# Shaping a Minibinder for a STAS/SEC14 Domain

A tryptophan sits on a helix of our target, a STAS/SEC14 domain-containing protein, in a site it shares with phenylalanines, valines and acidic loops. What should a binder offer such a surface?

Target sequence: MPVTIDTDEKLQRVIVTISEGTRWASFEAATLSTIAIEPDLTEWTWIIDDRGPIEDIDVAGVARLGAEFQRRVRDPLRRTYTVVVTTDRFFDTWLTVVDMNHGARKHLTAPTLPAAYALVDKLTAE

We begin with a 66-residue minibinder that meets the site with two helices.

Starting sequence: MTEDEFVDKLAEVIDKADEHLKYWYRQLKENPGDPDREYKERRIKMLMRFFEQLKELIEEYKEEKQ

The two are predicted to dock like this:
């Protein structure tokens, strides 16, 4: 499967794995379906292991995803985090744009999956 | 925040993002031994297209408001 979504109930984390060759439309569809079934996940920490990189990101698609997250979140002031696992540092710049449309959800990067877990542990302990 | 204020802030972010993408693209070219070079190059090119789309949308918004 090009997109795998797993949940960790105890730590309230969503773990997304994006395989090489995965298009944004597949990631969007999987994500939107998941939060439609379980809206509480919009307030959990998300870790996105982007092994592609994901292809065909488009403005309308990013807007749809952000709008649907915001529509379902119950506490818009609650600071939440998404960490994208990727080795490129310029992705942080793009995530600033994503932040503008996600309210209190902050998007960050980590170079490896273990580093992403360590970052999330630090952020959620505060 | 008004629509005009949001669009102005977005335009500022896009300008900074263009500078950063051009800088990172140059760094990638100057470091041909990067083991993630193909991954990073695909990402940069995709993001350049993304920001071109945003700029077009902002221009359309501003023309409509004229």
């Amino acid at each position: 499967m090009p997109v795998t979504i797993d949940t960790d109930e105890k730590l309230q984390r969503v773990i997304v794995t994006i395989s090489e060759g995965t298009r944004w439309a597949s990631f969007e569809a999987a994500t939107l379906s998941t939060i439609a079934i379980e809206p509480d996940l919009t307030e959990w920490t998300w870790i996105i292991d982007d092994r592609g990189p994901i292809e065909d990101i488009d403005v309308a698609g990013v807007a749809r995803l952000g709008a649907e997250f915001q529509r379902r979140v119950r506490d818009p002031l609650r600071r939440t985090y998404t960490v994208v696992v990727t080795t490129d540092r310029f992705f942080d710049t793009w995530l600033t744009v994503v932040d503008m449309n996600h309210g209190a959800r902050k998007h960050l990067t980590a170079p490896t999956l273990p580093a992403a877990y360590a970052l999330v542990d630090k952020l959620t302990a505060e | 925040m008004t629509e005009d204020e949001f669009v102005d802030k977005l335009a500022e972010v896009i300008d900074k993002a263009d500078e950063h993408l051009k800088y990172w693209y140059r760094q990638l070219k100057e470091n041909p031994g990067d083991p993630d070079r193909e991954y990073k190059e695909r990402r940069i090119k995709m993001l350049m297209r993304f920001f071109e789309q945003l700029k077009e949308l902002i221009e359309e918004y501003k023309e409509e408001k004229q």

All structures and binding effects here are calculated estimates, which only experiments could confirm. Each round makes replacements in the incumbent, the best binder so far, and they carry forward only if the variant outranks it.

## Round 1: L47Q

Problem: Leu47, on binder helix 2, rests against the target's Phe90, Phe91 and Trp94. Can glutamine, similar in size but polar, take its place?

Solution: Predicted affinity decreases sharply, and no reliable binding arrangement emerges. An amide among aromatic rings probably loses water without gaining hydrogen-bond partners.

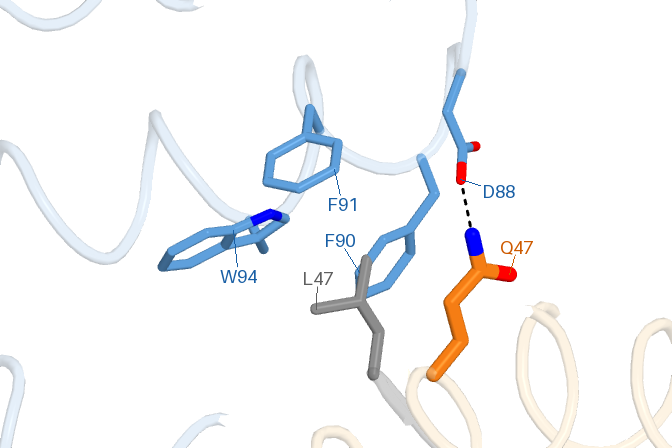
L47Q, with the old side chain gray, the new one orange, and target Asp88, Phe90, Phe91 and Trp94 blue. The close-ups each come from a single predicted structure, whose polar contacts are dashed; the text follows the consensus of the predictions, so the two can differ.

## Round 2: D36E

Problem: Asp36, in the binder's loop, hydrogen-bonds to target Thr87. What does a longer acid do?

Solution: Computed binding holds about level. Glu36 keeps the bond and leans against Thr87, so either length apparently serves.

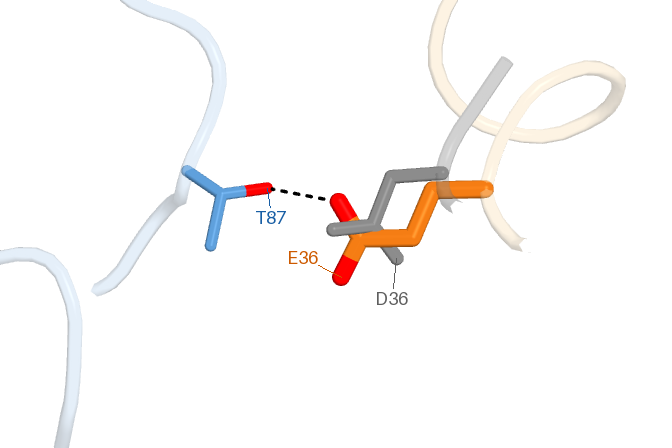
D36E beside target Thr87.

## Round 3: K40V/Q53L

Problem: On binder helix 2, Lys40 touches target Thr87, while Gln53 touches target Val59 and hydrogen-bonds to its backbone. What if both become hydrophobic?

Solution: The pair is strongly disfavored by the calculation, which cannot place the binder confidently. Leucine's side chain cannot make that hydrogen bond, a plausible cost, though either replacement could be responsible.

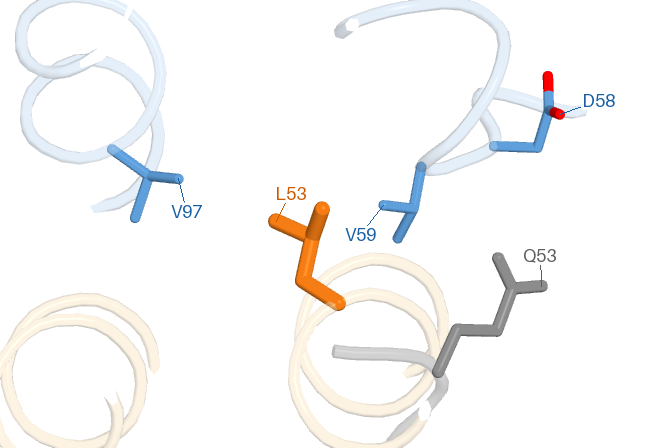
Q53L overlaid on the incumbent's pose, near target Asp58, Val59 and Val97.

## Round 4: Y39T/M46F

Problem: Binder Tyr39 lies against target Gly52 and Pro53, hydrogen-bonding to Thr86 and the Asp50 backbone. Further along helix 2, Met46 meets target Asp56 and Ile57. Can we shrink the first and make the second aromatic?

Solution: Computed binding goes down steeply, leaving no trustworthy complex. Threonine may fall short of tyrosine's partners, or rigid phenylalanine may fit poorly where methionine bends.

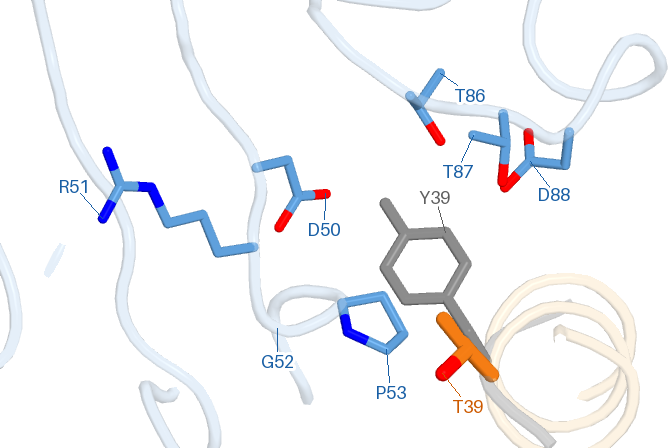
Y39T overlaid on the incumbent's pose, near target Asp50, Gly52, Pro53 and Thr86.

## Round 5: K9E

Problem: Lys9, on binder helix 1, touches target Met100. Does reversing its charge matter?

Solution: Predicted affinity is essentially unchanged. Glu9 still touches Met100, suggesting a contact that depends on the side chain's carbon stem more than its charge.

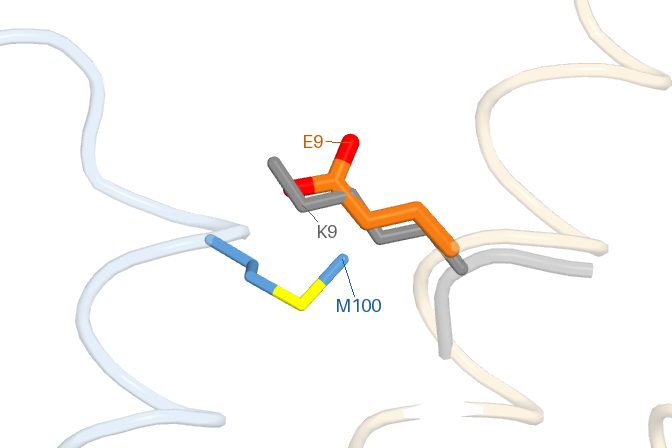
K9E beside target Met100.

## Round 6: F6Y/W24A

Problem: On binder helix 1, Phe6 contacts target Met100, and Trp24 contacts target Arg89 and Phe90. What follows from adding a hydroxyl to one and removing the other's rings?

Solution: The modelled interface improves, and this variant becomes the incumbent. Tyr6 keeps Met100 and adds a hydrogen bond to target Asn101, while Ala24 still reaches Phe90. Binder Phe50 also picks up target Val97, although some contacts elsewhere disappear. The new bond may help, or less bulk may let the helices settle; neither replacement can be credited alone.

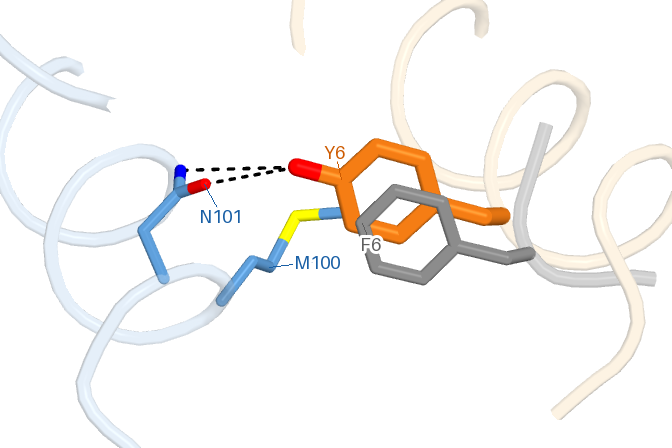
F6Y with target Met100 and Asn101.

## Round 7: I14A/F51Y

Problem: Ile14, on binder helix 1, has no lasting target contact, whereas Phe51, on helix 2, presses against target Trp94 and Val97. How do alanine and tyrosine fare in their places?

Solution: The variant is less likely to bind, by the model. The binder shifts, and neither new residue steadily touches the target. The hydroxyl may be unwelcome in this nonpolar patch, or trimming Ile14 may loosen the binder's own fold.

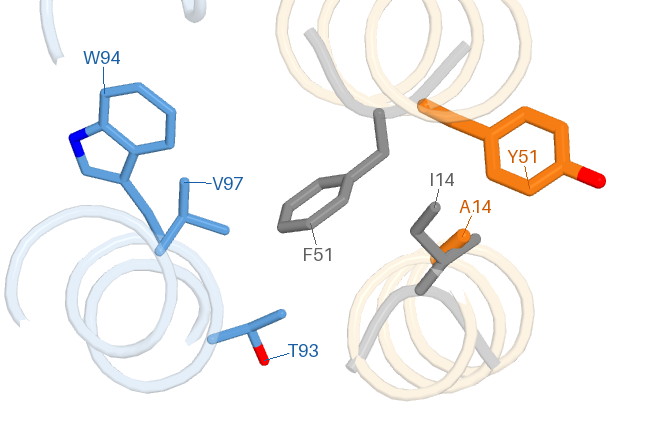
I14A/F51Y with target Thr93, Trp94 and Val97.

## Round 8: L47K

Problem: Binder Leu47 now sits against target Phe91 and Trp94. Cations can pair with aromatic rings, so does lysine suit this spot?

Solution: The modelled interface deteriorates badly, with no dependable placement of the binder. Burying a charge probably costs more than the rings repay, echoing the glutamine result.

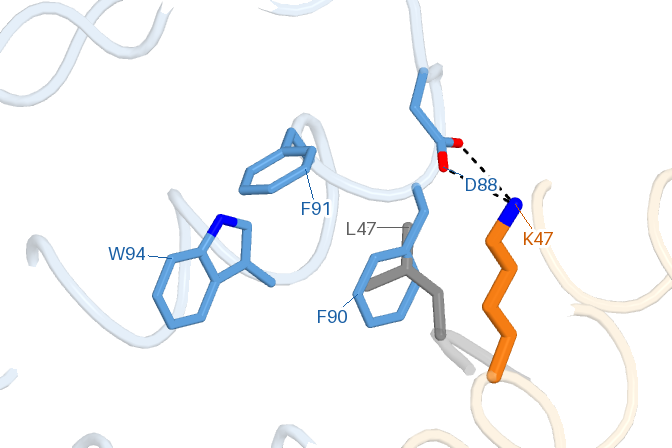
L47K among target Asp88, Phe90, Phe91 and Trp94.

## Round 9: K9R/R42D

Problem: Binder Lys9 touches target Met100. Arg42, on helix 2, forms salt bridges with target Glu20 and Glu55 and rests on Pro53. What if we keep the first charge and reverse the second?

Solution: Predicted affinity decreases greatly, and the binder's position becomes uncertain. Repulsion between Asp42 and the target's glutamates is the likely explanation, though R42D is not tested alone.

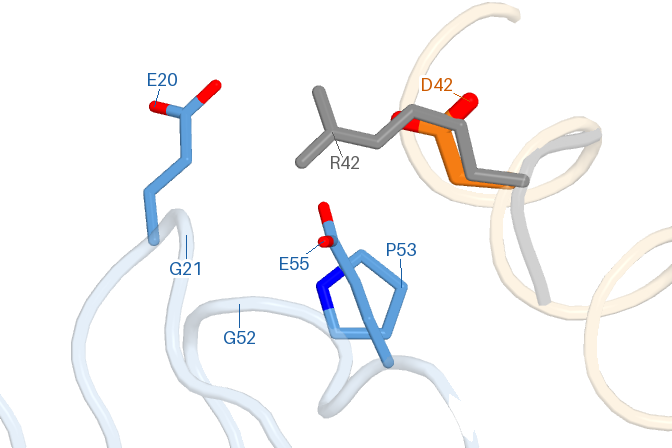
R42D overlaid on the incumbent's pose, near target Glu20, Pro53 and Glu55.

## Round 10: E38D

Problem: Glu38, on binder helix 2, has no consistent partner on the target. Does shortening it change anything?

Solution: The calculation has no clear preference. Asp38 lies near the like-charged target Glu20, while binder Arg43 gains a salt bridge to target Asp88. These effects may be small or may cancel.

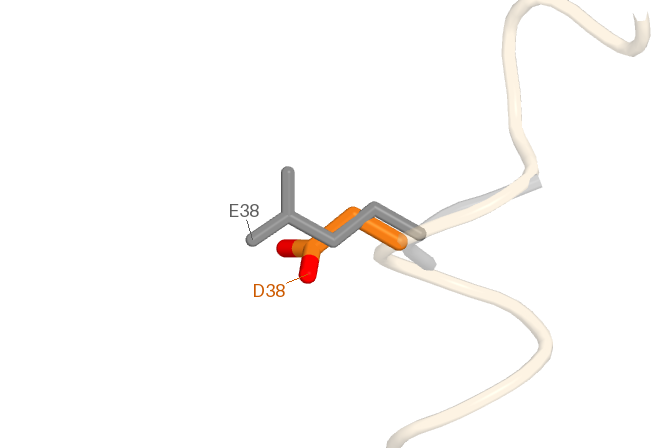
E38D, with no target residue near enough to draw.

## Round 11: R43N

Problem: Arg43, on binder helix 2, pairs with the charge of target Asp50 and contacts Pro53, Asp88 and Phe91. What happens with a short, neutral asparagine?

Solution: Computed binding goes down. Asn43 keeps the packing partners and hydrogen-bonds to Asp88, but the salt bridge is gone. This acidic corner seems to prefer a long, positive side chain.

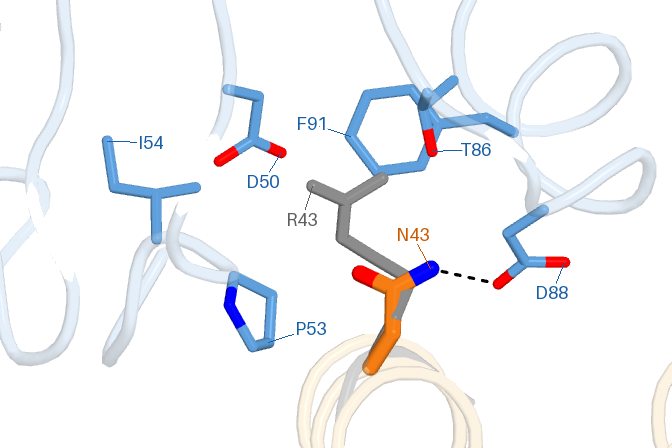
R43N with target Asp50, Pro53, Asp88 and Phe91.

## Round 12: K16I

Problem: Lys16, on binder helix 1, makes no persistent contact with the target. What does a branched hydrophobic residue do here?

Solution: The variant is about as likely to bind, by the model. Ile16 only grazes target Thr93, presumably burying too little surface to matter.

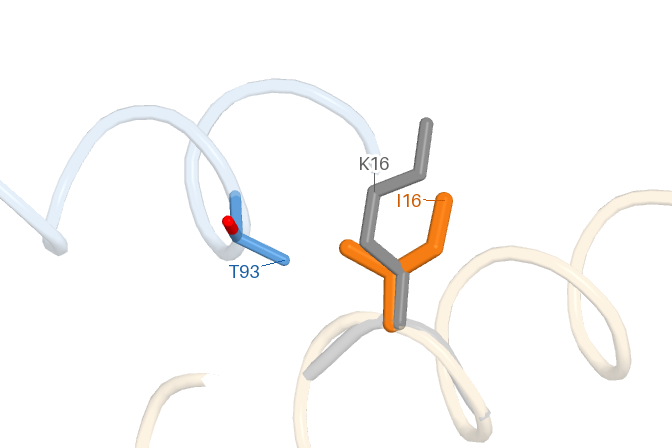
K16I near target Thr93.

## Round 13: V13I

Problem: Val13, on binder helix 1, meets target Thr96. Does one more carbon register?

Solution: Predicted affinity stays about the same, so Val13 remains. Ile13 reaches target Val97 as well as Thr96, but an added contact need not be an added advantage.

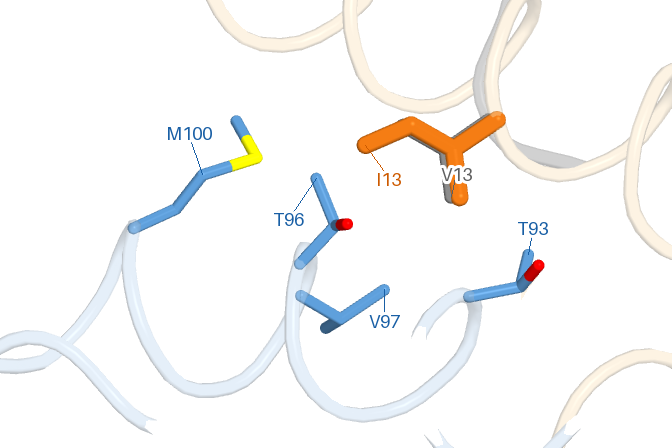
V13I with target Thr93, Thr96, Val97 and Met100.

## Round 14: L47K/Q53D

Problem: Binder Leu47 contacts target Phe91 and Trp94, and binder Gln53 bonds to the backbone of target Val59. Can these positions carry charges?

Solution: The calculation heavily disfavors the pair and finds no convincing complex. L47K alone incurs a large penalty, so we learn little about aspartate at position 53.

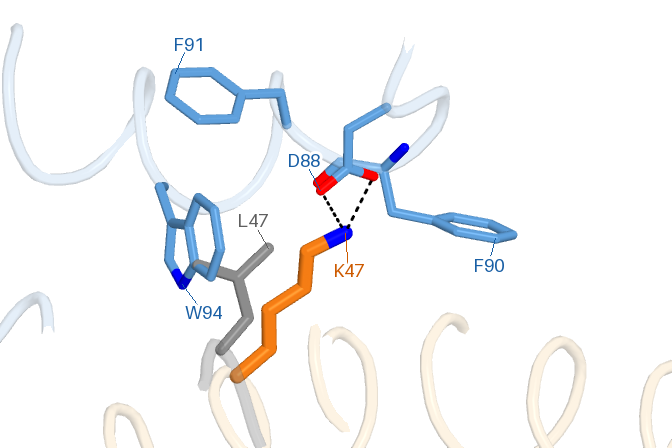
L47K facing target Asp88, Phe90, Phe91 and Trp94.

## Round 15: L54A

Problem: Leu54, on binder helix 2, lies against target Val59. What comes of cutting it back to a methyl group?

Solution: Predicted affinity increases, and L54A joins F6Y/W24A in the incumbent. Ala54 merely brushes Val59, but binder Tyr6 now nestles against target Asn101, binder Arg43 bridges to target Asp88, and binder Met46 meets target Glu55. Binder Leu10 and Lys40 lose touch with target Met100 and Thr87, respectively. The smaller side chain may allow a better overall seating.

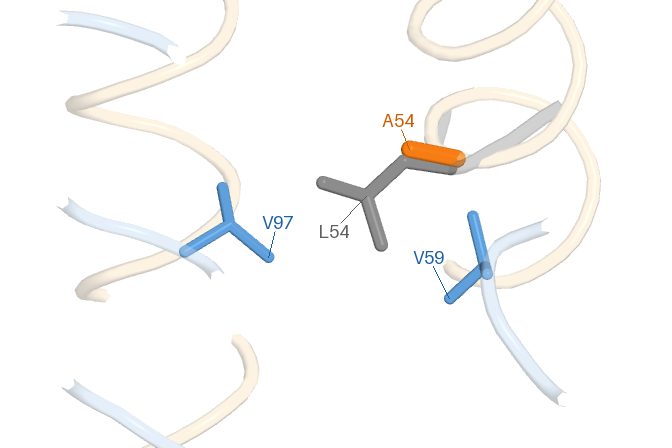
L54A near target Val59 and Val97.

## Round 16: R43N

Problem: Binder Arg43 now forms salt bridges with both Asp50 and Asp88 of the target, besides touching Pro53 and Phe91. How does asparagine fare in this setting?

Solution: The replacement is disfavored by the calculation. Asn43 again keeps the packing and hydrogen-bonds to Asp88, which apparently cannot make up for the lost charge pairing.

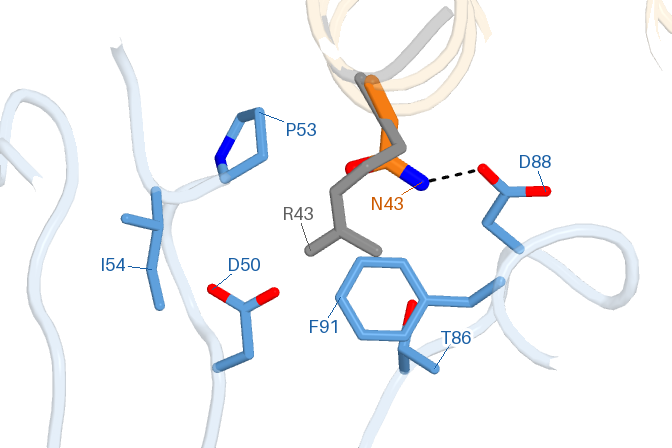
R43N amid target Asp50, Pro53, Asp88 and Phe91.

## Round 17: L57Q

Problem: Leu57, late in binder helix 2, touches target Val59. How does this position respond to glutamine?

Solution: Computed binding hardly moves, and Leu57 stays. Gln57 maintains the Val59 contact; here at the interface's edge, its amide can probably remain in water.

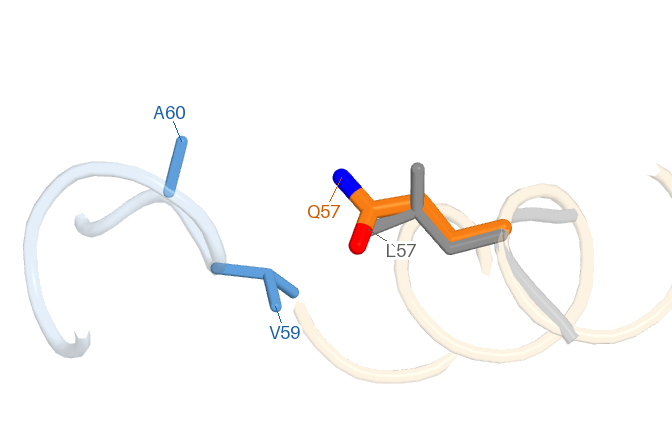
L57Q beside target Val59 and Ala60.

## Round 18: F51I/A54I

Problem: Binder Phe51 rests on target Trp94 and Val97, while binder Ala54 skims target Val59. What if two isoleucines redistribute the bulk?

Solution: The variant is far less likely to bind, by the model. Ile54 contacts Val59 and Val97, but Ile51 finds no stable partner. The binder moves, and its His20 loses a hydrogen bond to target Thr93. Both the missing ring and renewed bulk at position 54 may contribute.

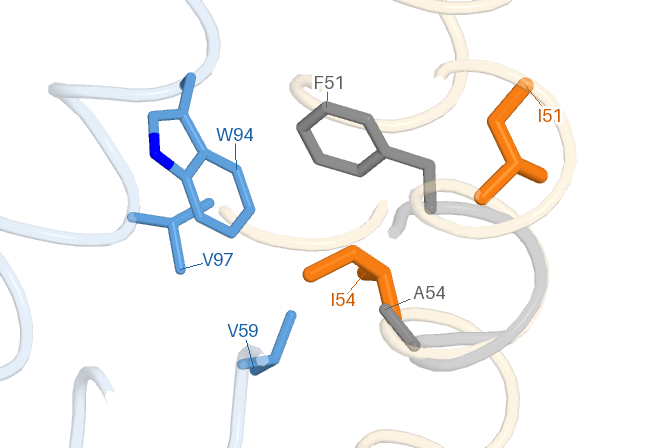
F51I/A54I with target Val59, Trp94 and Val97.

## Round 19: R43N/L47K

Problem: Binder Arg43 pairs with target Asp50 and Asp88, and binder Leu47 contacts target Phe91 and Trp94. Can the positive charge move one helical turn along?

Solution: The modelled interface deteriorates severely. Lys47 does form a salt bridge with Asp88 and touches target Phe90 and Trp94, while Asn43 contacts target Pro53 and Asp88. Neither reaches Phe91, however, and the Asp50 bridge is lost. The new ion pair probably cannot offset those losses and the charge placed beside the rings.

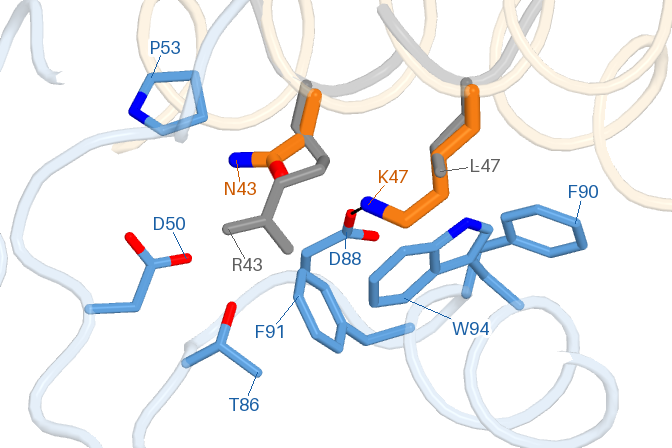
R43N/L47K with target Asp50, Asp88, Phe90, Phe91 and Trp94.

## What this target wants

The best design carries F6Y/W24A/L54A and is strongly favored over the start by the calculation, with a confidently predicted interface.

Final sequence: MTEDEYVDKLAEVIDKADEHLKYAYRQLKENPGDPDREYKERRIKMLMRFFEQAKELIEEYKEEKQ

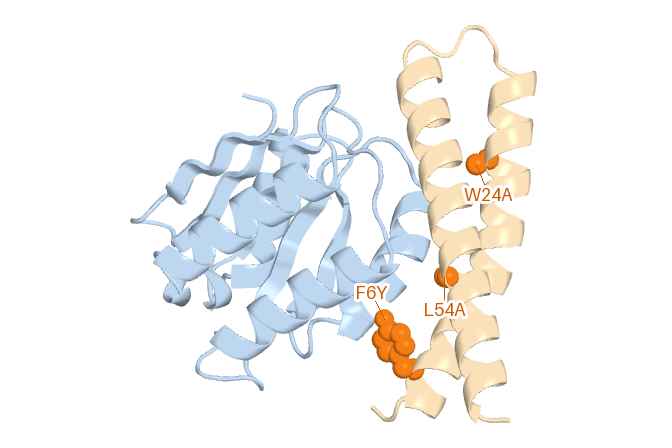
The final complex, with the target pale blue, the binder pale orange and the F6Y/W24A/L54A side chains as orange spheres.

The predictions favor a nonpolar center on binder helix 2, where Leu47, Phe50 and Phe51 gather around target Trp94. The evidence is clearest for Leu47, where an amide or a positive charge should be avoided. Phe51 is replaced only in pairs, both disfavored, and the case for Phe50 rests on its modelled contacts.

Facing the target's acidic residues, the predictions favor long, positive side chains: binder Arg43 for target Asp50 and Asp88 and, less certainly, binder Arg42 for target Glu20. Paired replacements also suggest keeping the binder's backbone-bonding Tyr39 and Gln53, along with Lys40 and Met46, though their separate contributions are unknown.

Binder positions 9, 13, 16, 36, 38 and 57 tolerate the replacements tried. Finally, extra bulk is no guarantee of higher computed affinity: the predictions favor a hydrogen-bonding tyrosine at binder position 6 together with alanine at 24, and a small side chain at 54, opposite target Val59.